Recognition of a TNase-like domain by a helical minibinder

The site considered here, on a TNase-like domain-containing protein from Rhodobacterales, mixes aromatic rings with lysines. Rings offer flat surfaces to cover, whereas charged amino groups give up their water reluctantly, and a binder has to accommodate both within a small area.

The target sequence is: MRRKVDEPRGSDPARTILQTSGKTTTPERTYDAPSTFDAQTAESLNEPRVLTGAAYITDGDTITIQKTQIRLFGIDAPELNHPYGSKAKWALHKLCKGQTVRAVVIDEDDHGRTVAHCYLPDGRDLSAEMVRQGLAIDWPKFSGGKYRQMETPDARKKLFLADARQKGRMHVWEKFEARQRER

The starting binder, of 69 residues, is: QRRLTEADAERMLEMYERGATAEQIADAFRDRIQTPEQLELLRDAFSGDFTRETRRAMLGDAVRELPDQ

Predicted structure:
Amino acid sequence: MRRKVDEPRGSDPARTILQTSGKTTTPERTYDAPSTFDAQTAESLNEPRVLTGAAYITDGDTITIQKTQIRLFGIDAPELNHPYGSKAKWALHKLCKGQTVRAVVIDEDDHGRTVAHCYLPDGRDLSAEMVRQGLAIDWPKFSGGKYRQMETPDARKKLFLADARQKGRMHVWEKFEARQRER
Amino acid sequence: QRRLTEADAERMLEMYERGATAEQIADAFRDRIQTPEQLELLRDAFSGDFTRETRRAMLGDAVRELPDQ
């Protein structure tokens, strides 16, 4: 869209033709000026969306506030059916029990899910707390490395399936799930 | 001894949709709630502004007992 702006004329296409005969005496600046800079598309998303409320915990990096499912920013926790998955879910539940959680929405992830920084009333970052407990690992692609130094020394060994996923070793992850189904 | 079932979770949702309060629902299933933690999860399911699907998941957590500590 470069600026839609048409023209002027055009046009028009101006295209070409134009439409035109020798009457371009006044330049139509289409005045669609504007088109101006792309203010309208740029401005529509300036305010951050904030959700507050009680949180339901789906797993160690996914919560729901009100009617919105939210992925915790920048970390990866084990899936509920993987080793440590239940521990991660209930650890996050314990952090949020009785608390109003504040989620500052950042973006959507690769699957269209809402991603947010999520905070307890005392200001603690839920992603940081999960990493400090050894129940999530940093995901540098999304966090820029924000949580890496908070990881417990054994986190990537314990949470090896999340680690494998981050490293692109999806065959390890898929092989583990295939063996679970054979049982 | 009776315990909460997945069918109970559906009945709880039906009561809520007809206007029952969380307290009325807890009372109706009192003989099947075996732990304070189940009662807390039940109350949580009806205390927030959640979709029906999320409330059902929350009640499912109460049915399946709390995780190991």
């Amino acid at each position: 869209m470069r600026r839609k702006v048409d023209e002027p004329r055009g046009s028009d296409p101006a295209r070409t033709i134009l439409q035109t005969s020798g009457k371009t005496t006044t330049p139509e600046r289409t005045y669609d000026a504007p088109s101006t800079f792309d203010a309208q598309t740029a401005e529509s998303l300036n305010e951050p969306r904030v959700l507050t409320g009680a949180a339901y915990i789906t797993d160690g990096d996914t919560i729901t506030i009100q009617k919105t499912q939210i992925r915790l920013f920048g970390i990866d926790a084990p899936e509920l059916n993987h080793p440590y998955g239940s521990k991660a879910k209930w650890a996050l539940h314990k952090l949020c029990k009785g608390q109003t959680v504040r989620a500052v929405v950042i973006d959507e992830d690769d699957h269209g899910r809402t991603v947010a920084h999520c905070y307890l009333p005392d200001g603690r970052d839920l992603s940081a707390e999960m990493v400090r407990q050894g129940l999530a690992i940093d995901w540098p692609k999304f966090s820029g490395g924000k949580y890496r130094q908070m990881e417990t020394p054994d986190a990537r060994k314990k949470l090896f399936l999340a680690d494998a996923r981050q490293k692109g070793r999806m065959h390890v992850w898929e092989k583990f799930e295939a063996r679970q189904r054979e049982r | 001894q009776r315990r909460l079932t997945e069918a109970d979770a559906e009945r709880m949702l039906e009561m809520y949709e007809r206007g029952a309060t969380a307290e009325q629902i807890a009372d109706a299933f009192r003989d099947r709630i075996q732990t304070p933690e189940q009662l807390e999860l039940l109350r949580d399911a009806f205390s927030g502004d959640f979709t029906r699907e999320t409330r059902r998941a929350m009640l499912g957590d109460a049915v399946r007992e709390l995780p190991d500590q």

All structures and effects described here come from computational prediction, not measurement.

At the start, binder helix 4 lays Thr54, Ala57 and Met58 against Tyr56 on a target strand. On the same helix, Asp61 hydrogen-bonds to that tyrosine and forms a salt bridge with target Lys89. From binder helix 3, Glu40 and Leu41 reach target Lys97 and Trp90, respectively. Each mutant is made from the best design so far, called the parent, and is compared with it.

If the replacement Thr54Glu is made, the parent is predicted to remain by far the better binder. Thr54 rests against target Tyr56, whereas the mutant cannot be placed on the target with confidence. A longer, charged side chain is probably hard to accommodate beside the ring.

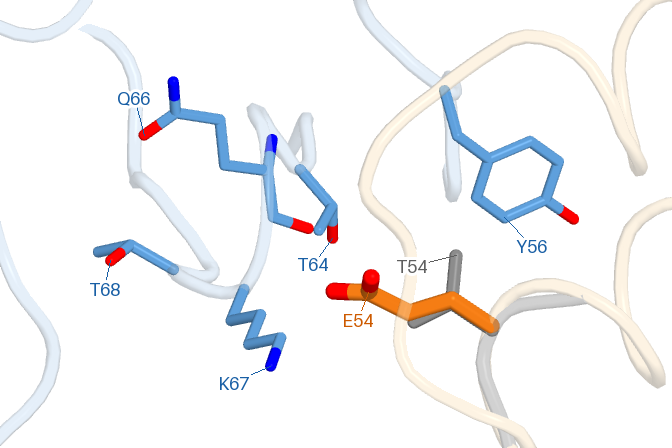
Thr54Glu is overlaid on the parent's pose near target Tyr56, Thr64 and Gln66, with the old side chain gray, the new one orange and target residues blue. The close-ups each come from a single predicted structure, whose polar contacts are dashed; some don't hold up in repeat predictions, and the text doesn't count them.

When Phe50Glu is introduced into the parent, predicted binding is weakened. The phenylalanine, in a binder loop, covers target Tyr56 and Thr64. The mutant docks differently, with Glu50 hydrogen-bonded to target His93 and paired with Lys94 and Lys97. These polar contacts apparently do not repay the loss of the original arrangement.

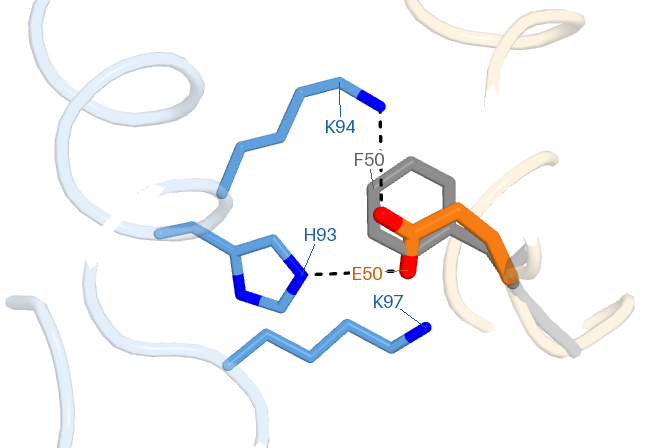
Phe50Glu is shown near target His93, Lys94 and Lys97, with the parent overlaid on the mutant's pose.

Consider Glu40Asp together with Leu41Val. Relative to the parent, computed affinity is greatly lowered. Both helix 3 side chains become shorter, and although they still touch target Lys97 and Trp90, respectively, the salt bridge to Lys97 is gone. Insufficient reach is a plausible cause, but the effects of the two replacements cannot be separated.

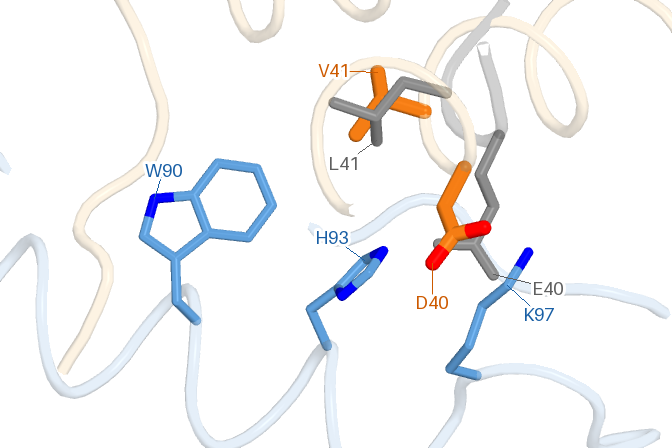
Glu40Asp and Leu41Val are shown with target Trp90, His93 and Lys97.

Pairing Phe50Leu with Asp61Gln is expected to make the binder stick much less tightly. The mutant gives up both the ring that meets target Tyr56 and Thr64 and the charge that pairs with Lys89. No reliable complex emerges, and either loss could be responsible.

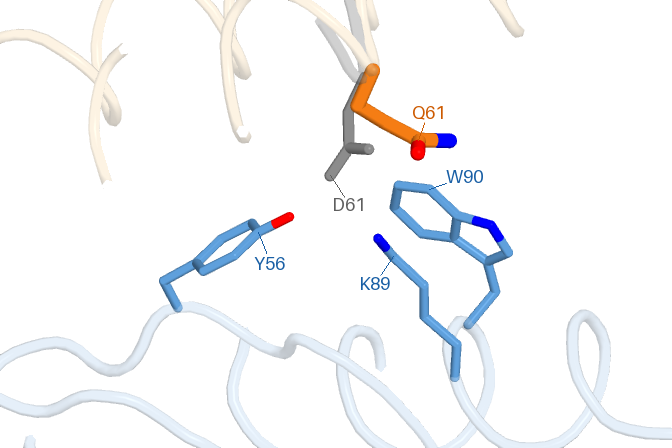
Asp61Gln is overlaid on the parent's pose near target Tyr56, Lys89 and Trp90.

If Asp49Asn and Phe50Ser are made together, the parent is predicted to bind far better than the mutant. Binder Asp49 only grazes target Gln66 and Lys67, while its neighbor Phe50 supplies a broad nonpolar face that serine lacks. That loss may explain why the mutant finds no dependable placement, although a contribution from Asn49 cannot be excluded.

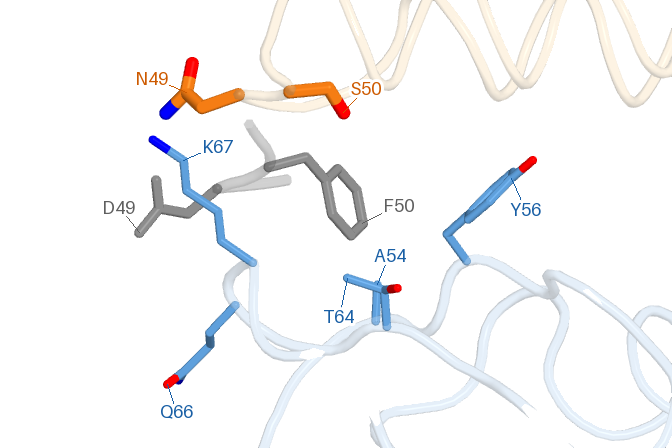
Asp49Asn and Phe50Ser are shown with target Tyr56, Thr64, Gln66 and Lys67.

When Asp61Ser alone is introduced, modelled binding is severely weakened, and the position of the binder becomes uncertain. Asp61 engages target Tyr56, Lys89 and Trp90, linking the strand and the helix of the site. Serine can form hydrogen bonds, but it has no charge and probably too little reach to do the same work.

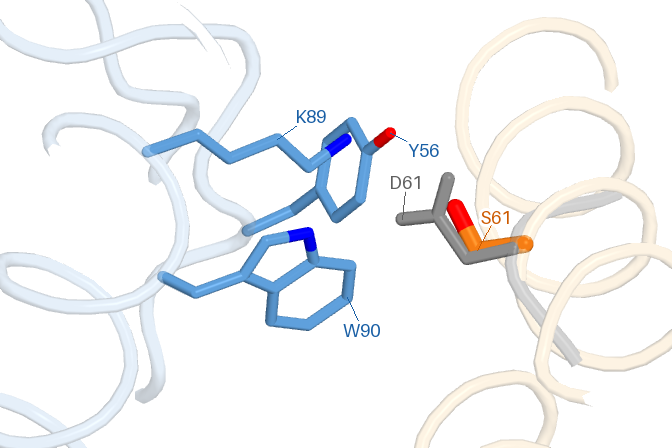
Asp61Ser is overlaid on the parent's pose beside target Tyr56, Lys89 and Trp90.

Consider Thr54Asn. Predicted affinity is raised, and this mutant becomes the parent. Asparagine keeps the contact with target Tyr56 and adds a hydrogen bond to the backbone of target Gln66, which may help to fix helix 4 in place. The interface also adjusts elsewhere: binder Glu40 gains a salt bridge to target Lys94, and binder Asp44 touches and hydrogen-bonds to target His93. Meanwhile, binder Phe50 and Thr51 leave target Tyr56 and Lys67, respectively, so the gain need not come from the backbone bond alone.

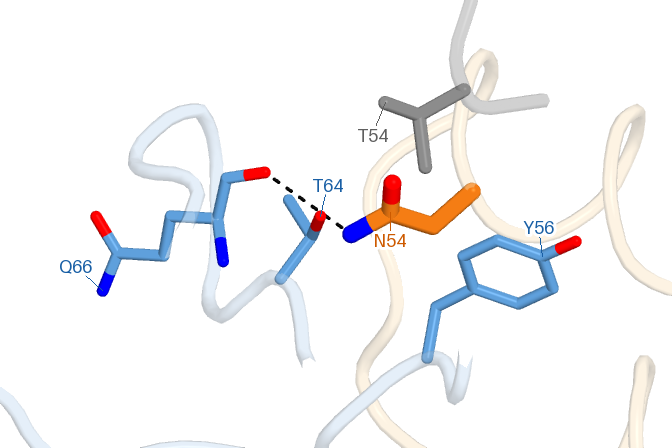
Thr54Asn is shown with target Tyr56, Thr64 and Gln66.

Combining Phe50Leu with Asp61Met is expected to make the binder hold the target far less tightly. In the new parent, Phe50 lies against target Ala54 and Ala55, while Asp61 still bonds to Tyr56 and Lys89. Methionine cannot reproduce those polar interactions, and leucine lacks the flat ring. Either may account for the absence of a credible complex.

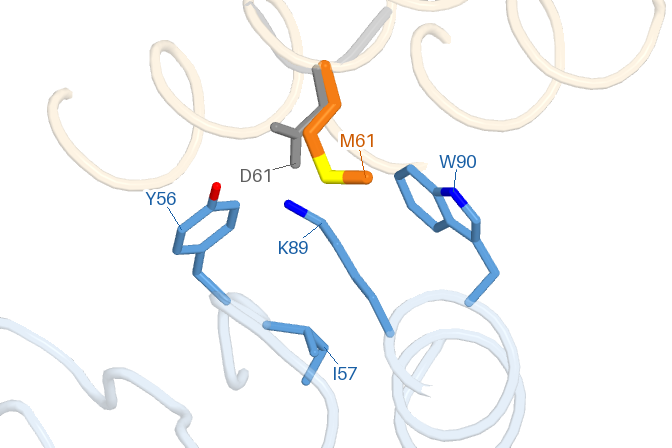
Asp61Met is overlaid on the parent's pose near target Tyr56, Ile57, Lys89 and Trp90.

If Ala57Glu is made, the parent remains much the better binder in the prediction. The methyl group of binder Ala57 sits against target Tyr56, and the mutant has no well-defined docking position. Glutamate presumably crowds the ring and brings a charge where it would be poorly hydrated.

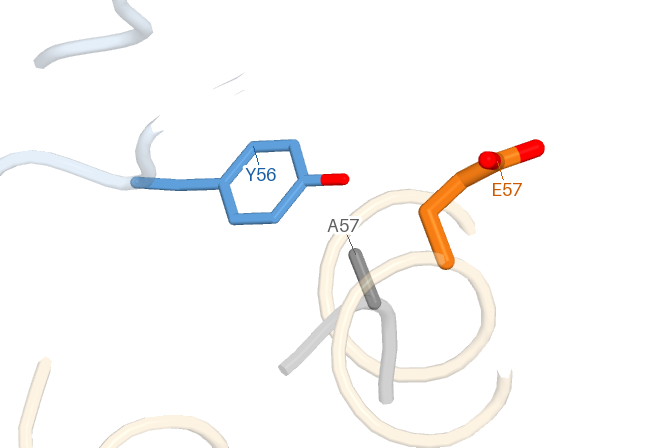
Ala57Glu is shown with target Tyr56.

When Asp44Tyr and Asp61Tyr are introduced together, computed binding is greatly weakened. In the parent, each aspartate combines a hydrogen bond with a salt bridge, Asp44 to target His93 and Lys97, and Asp61 to target Tyr56 and Lys89. The mutant cannot be positioned reliably, perhaps because bulky neutral rings stand in for compact anions. The share of each replacement is unknown.

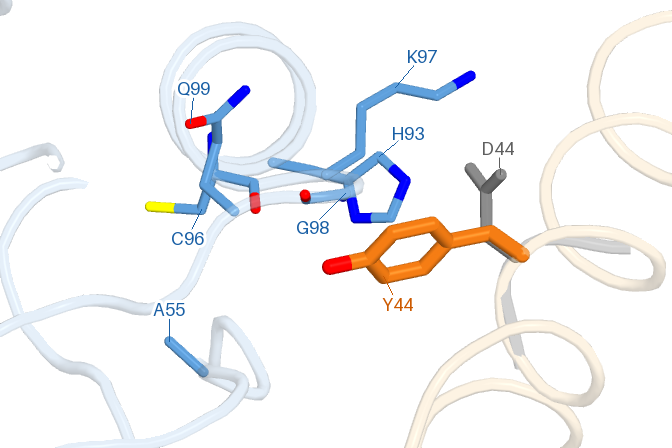
Asp44Tyr is overlaid on the parent's pose near target Ala55, His93 and Lys97.

Consider Glu40Lys. Relative to the parent, predicted affinity is sharply lowered. Glu40 pairs with target Lys94 and Lys97, whereas Lys40 makes no lasting contact with the target and the binder sits differently. The likely explanation is that reversing the charge turns attraction into repulsion.

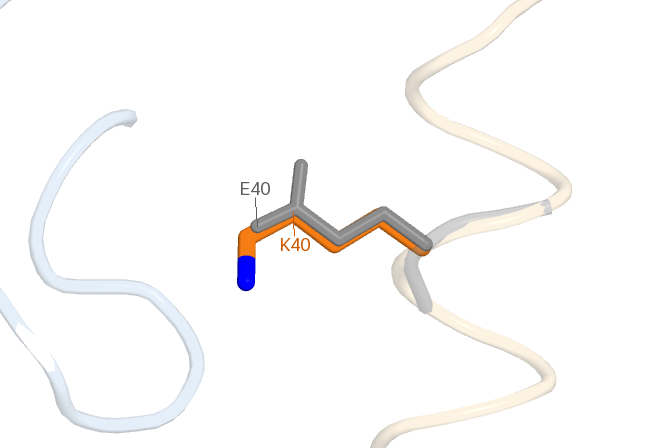
Glu40Lys is shown with the parent overlaid on the mutant's pose and no target residue near enough to draw.

Put simply, Leu41Glu is predicted to make the binder stick far less tightly. Leu41 nestles against the rings of target Trp90 and His93, and the mutant yields no trustworthy arrangement. Despite the lysines nearby, the immediate surroundings of this position seem to call for a hydrocarbon side chain.

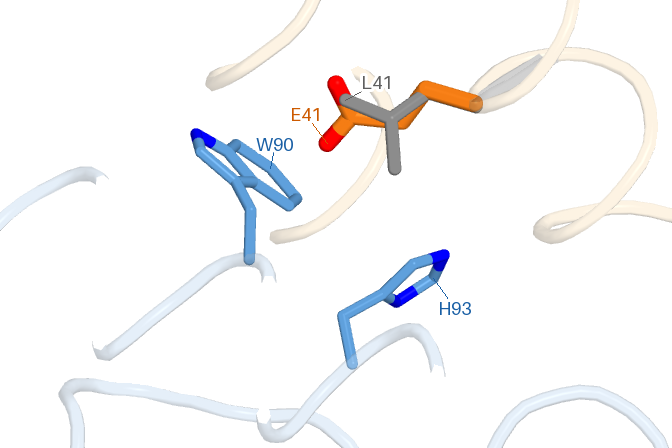
Leu41Glu is overlaid on the parent's pose beside target Trp90 and His93.

If Asn54Gln is made, the parent is expected to be the better binder by a wide margin. Asn54 touches target Tyr56 and bonds to the Gln66 backbone. Glutamine offers the same amide one methylene farther out, yet the mutant has no assured placement. Together with the earlier glutamate, this suggests that the position has room only for short side chains such as threonine and asparagine.

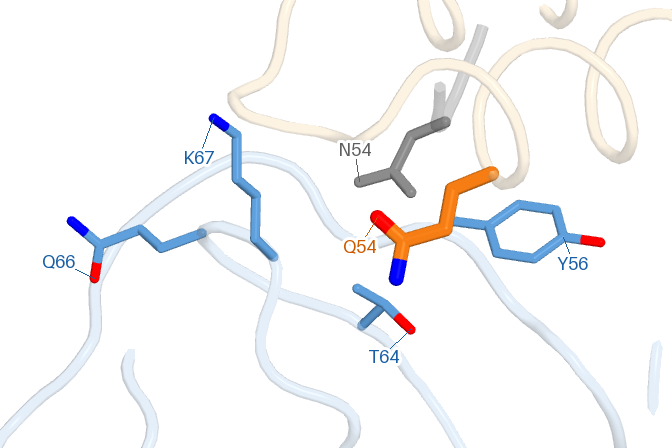
Asn54Gln is shown with target Tyr56, Thr64, Gln66 and Lys67.

When Glu65Gln and Pro67Tyr are introduced into the binder's C-terminal loop, predicted binding is greatly improved, and both pass into the new parent. Beforehand, Glu65 merely brushes target Trp90, and Pro67 scarcely reaches target Ser86. Afterwards, Gln65 has no persistent partner, but Tyr67 lies against Trp90 and the backbone of binder Leu66 hydrogen-bonds to Ser86. Contact between the aromatic rings is an attractive explanation, and removing proline may let the backbone adjust, but neither replacement is tested alone.

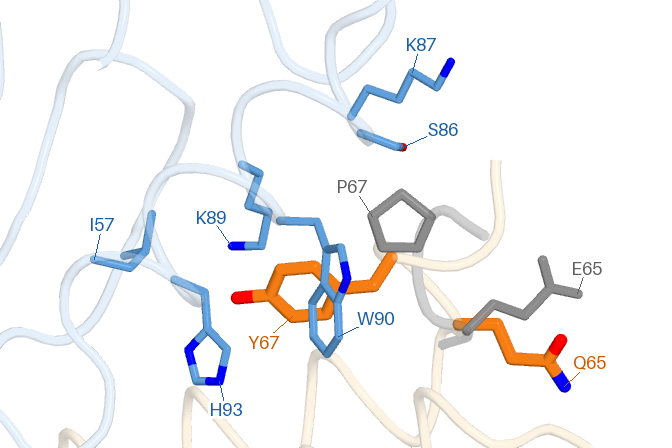
Glu65Gln and Pro67Tyr are shown with target Ser86, Lys89, Trp90 and His93.

Consider Glu40Arg. Computed affinity falls far below that of the parent, and no convincing complex is found. Glu40 now touches target Trp90 as well as pairing with Lys94 and Lys97. Arginine can interact favorably with a tryptophan ring, but here, as with lysine at this position, repulsion from the target's positive charges probably dominates.

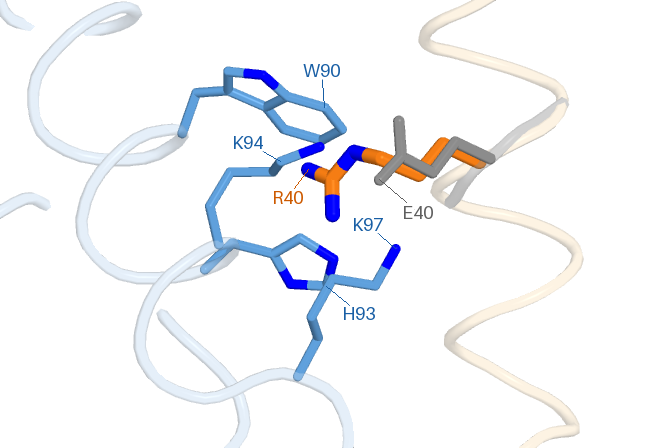
Glu40Arg is overlaid on the parent's pose near target Trp90, His93, Lys94 and Lys97.

Together, Asn54Gln and Leu66Met are predicted to make the binder stick much less tightly, leaving its placement unresolved. In the parent, Asn54 bonds to the backbone of target Gln66, and Leu66 bonds to target Ser86 through its own backbone, as methionine could in principle do. Since Asn54Gln alone is strongly unfavorable in the previous parent, it is the likelier cause.

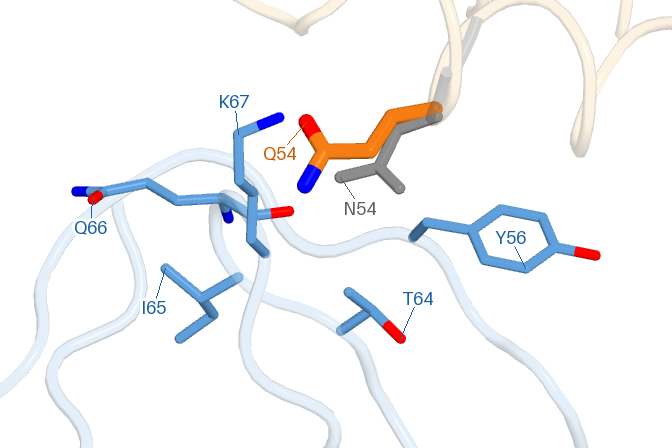
Asn54Gln is overlaid on the parent's pose near target Tyr56, Thr64 and Gln66.

If Glu37Met is made, the mutant is predicted roughly to match the parent as a binder, and the parent is retained. Both side chains reach from helix 3 to lie against target Trp90. The contact may therefore depend on the aliphatic portion they share, with little role for charge.

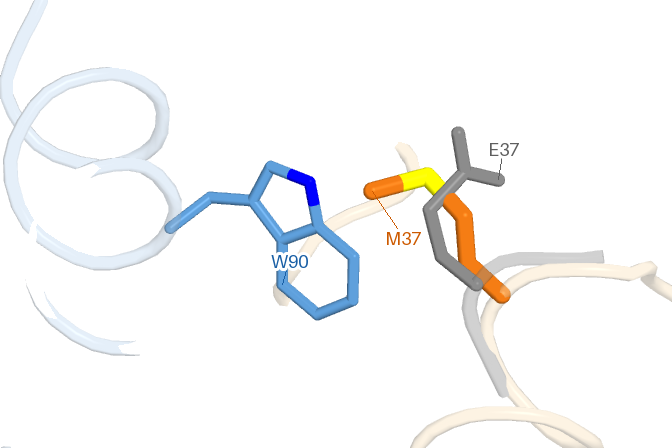
Glu37Met is shown with target Trp90.

The best design overall carries Thr54Asn, Glu65Gln and Pro67Tyr. Its interface is modelled with confidence, and its predicted binding is far better than that of the starting design.

Its sequence is: QRRLTEADAERMLEMYERGATAEQIADAFRDRIQTPEQLELLRDAFSGDFTRENRRAMLGDAVRQLYDQ

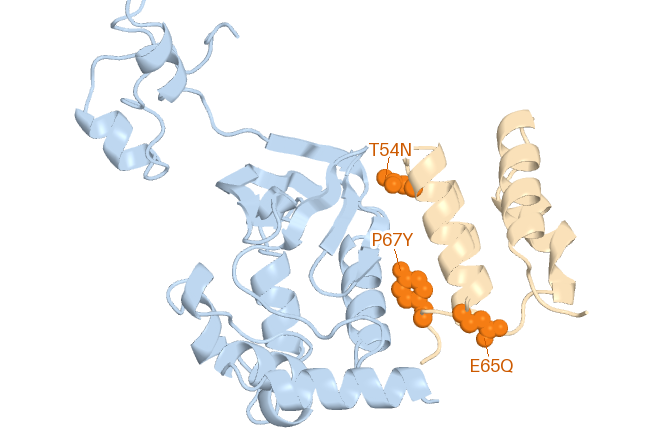
The whole final complex is shown with the target pale blue, the binder pale orange and the side chains that differ from the start as orange spheres.

The predictions favor a binder that covers the target's rings and meets its lysines with well-placed acids. On binder helix 3, this means glutamate at position 40 for target Lys94 and Lys97, aspartate at 44 for His93 and Lys97, and nonpolar leucine at 41 against His93. Position 37 accepts either glutamate or methionine. On helix 4, a short amide at 54, a small side chain at 57, the untested Met58 and aspartate at 61 surround target Tyr56, with Asn54 also bonding to the Gln66 backbone and Asp61 pairing with Lys89. In the binder's loops, the favored residues are phenylalanine at 50, against target Ala54 and Ala55, and tyrosine at 67, against target Trp90, the latter assessed only alongside Gln65.

The same predictions advise against a positive charge at binder position 40, loss of the aspartate at 61, longer side chains at 54, and glutamate at the packing positions 41, 50 and 57. On this lysine-rich surface, negative charge appears useful where it can reach a lysine without displacing a nonpolar contact.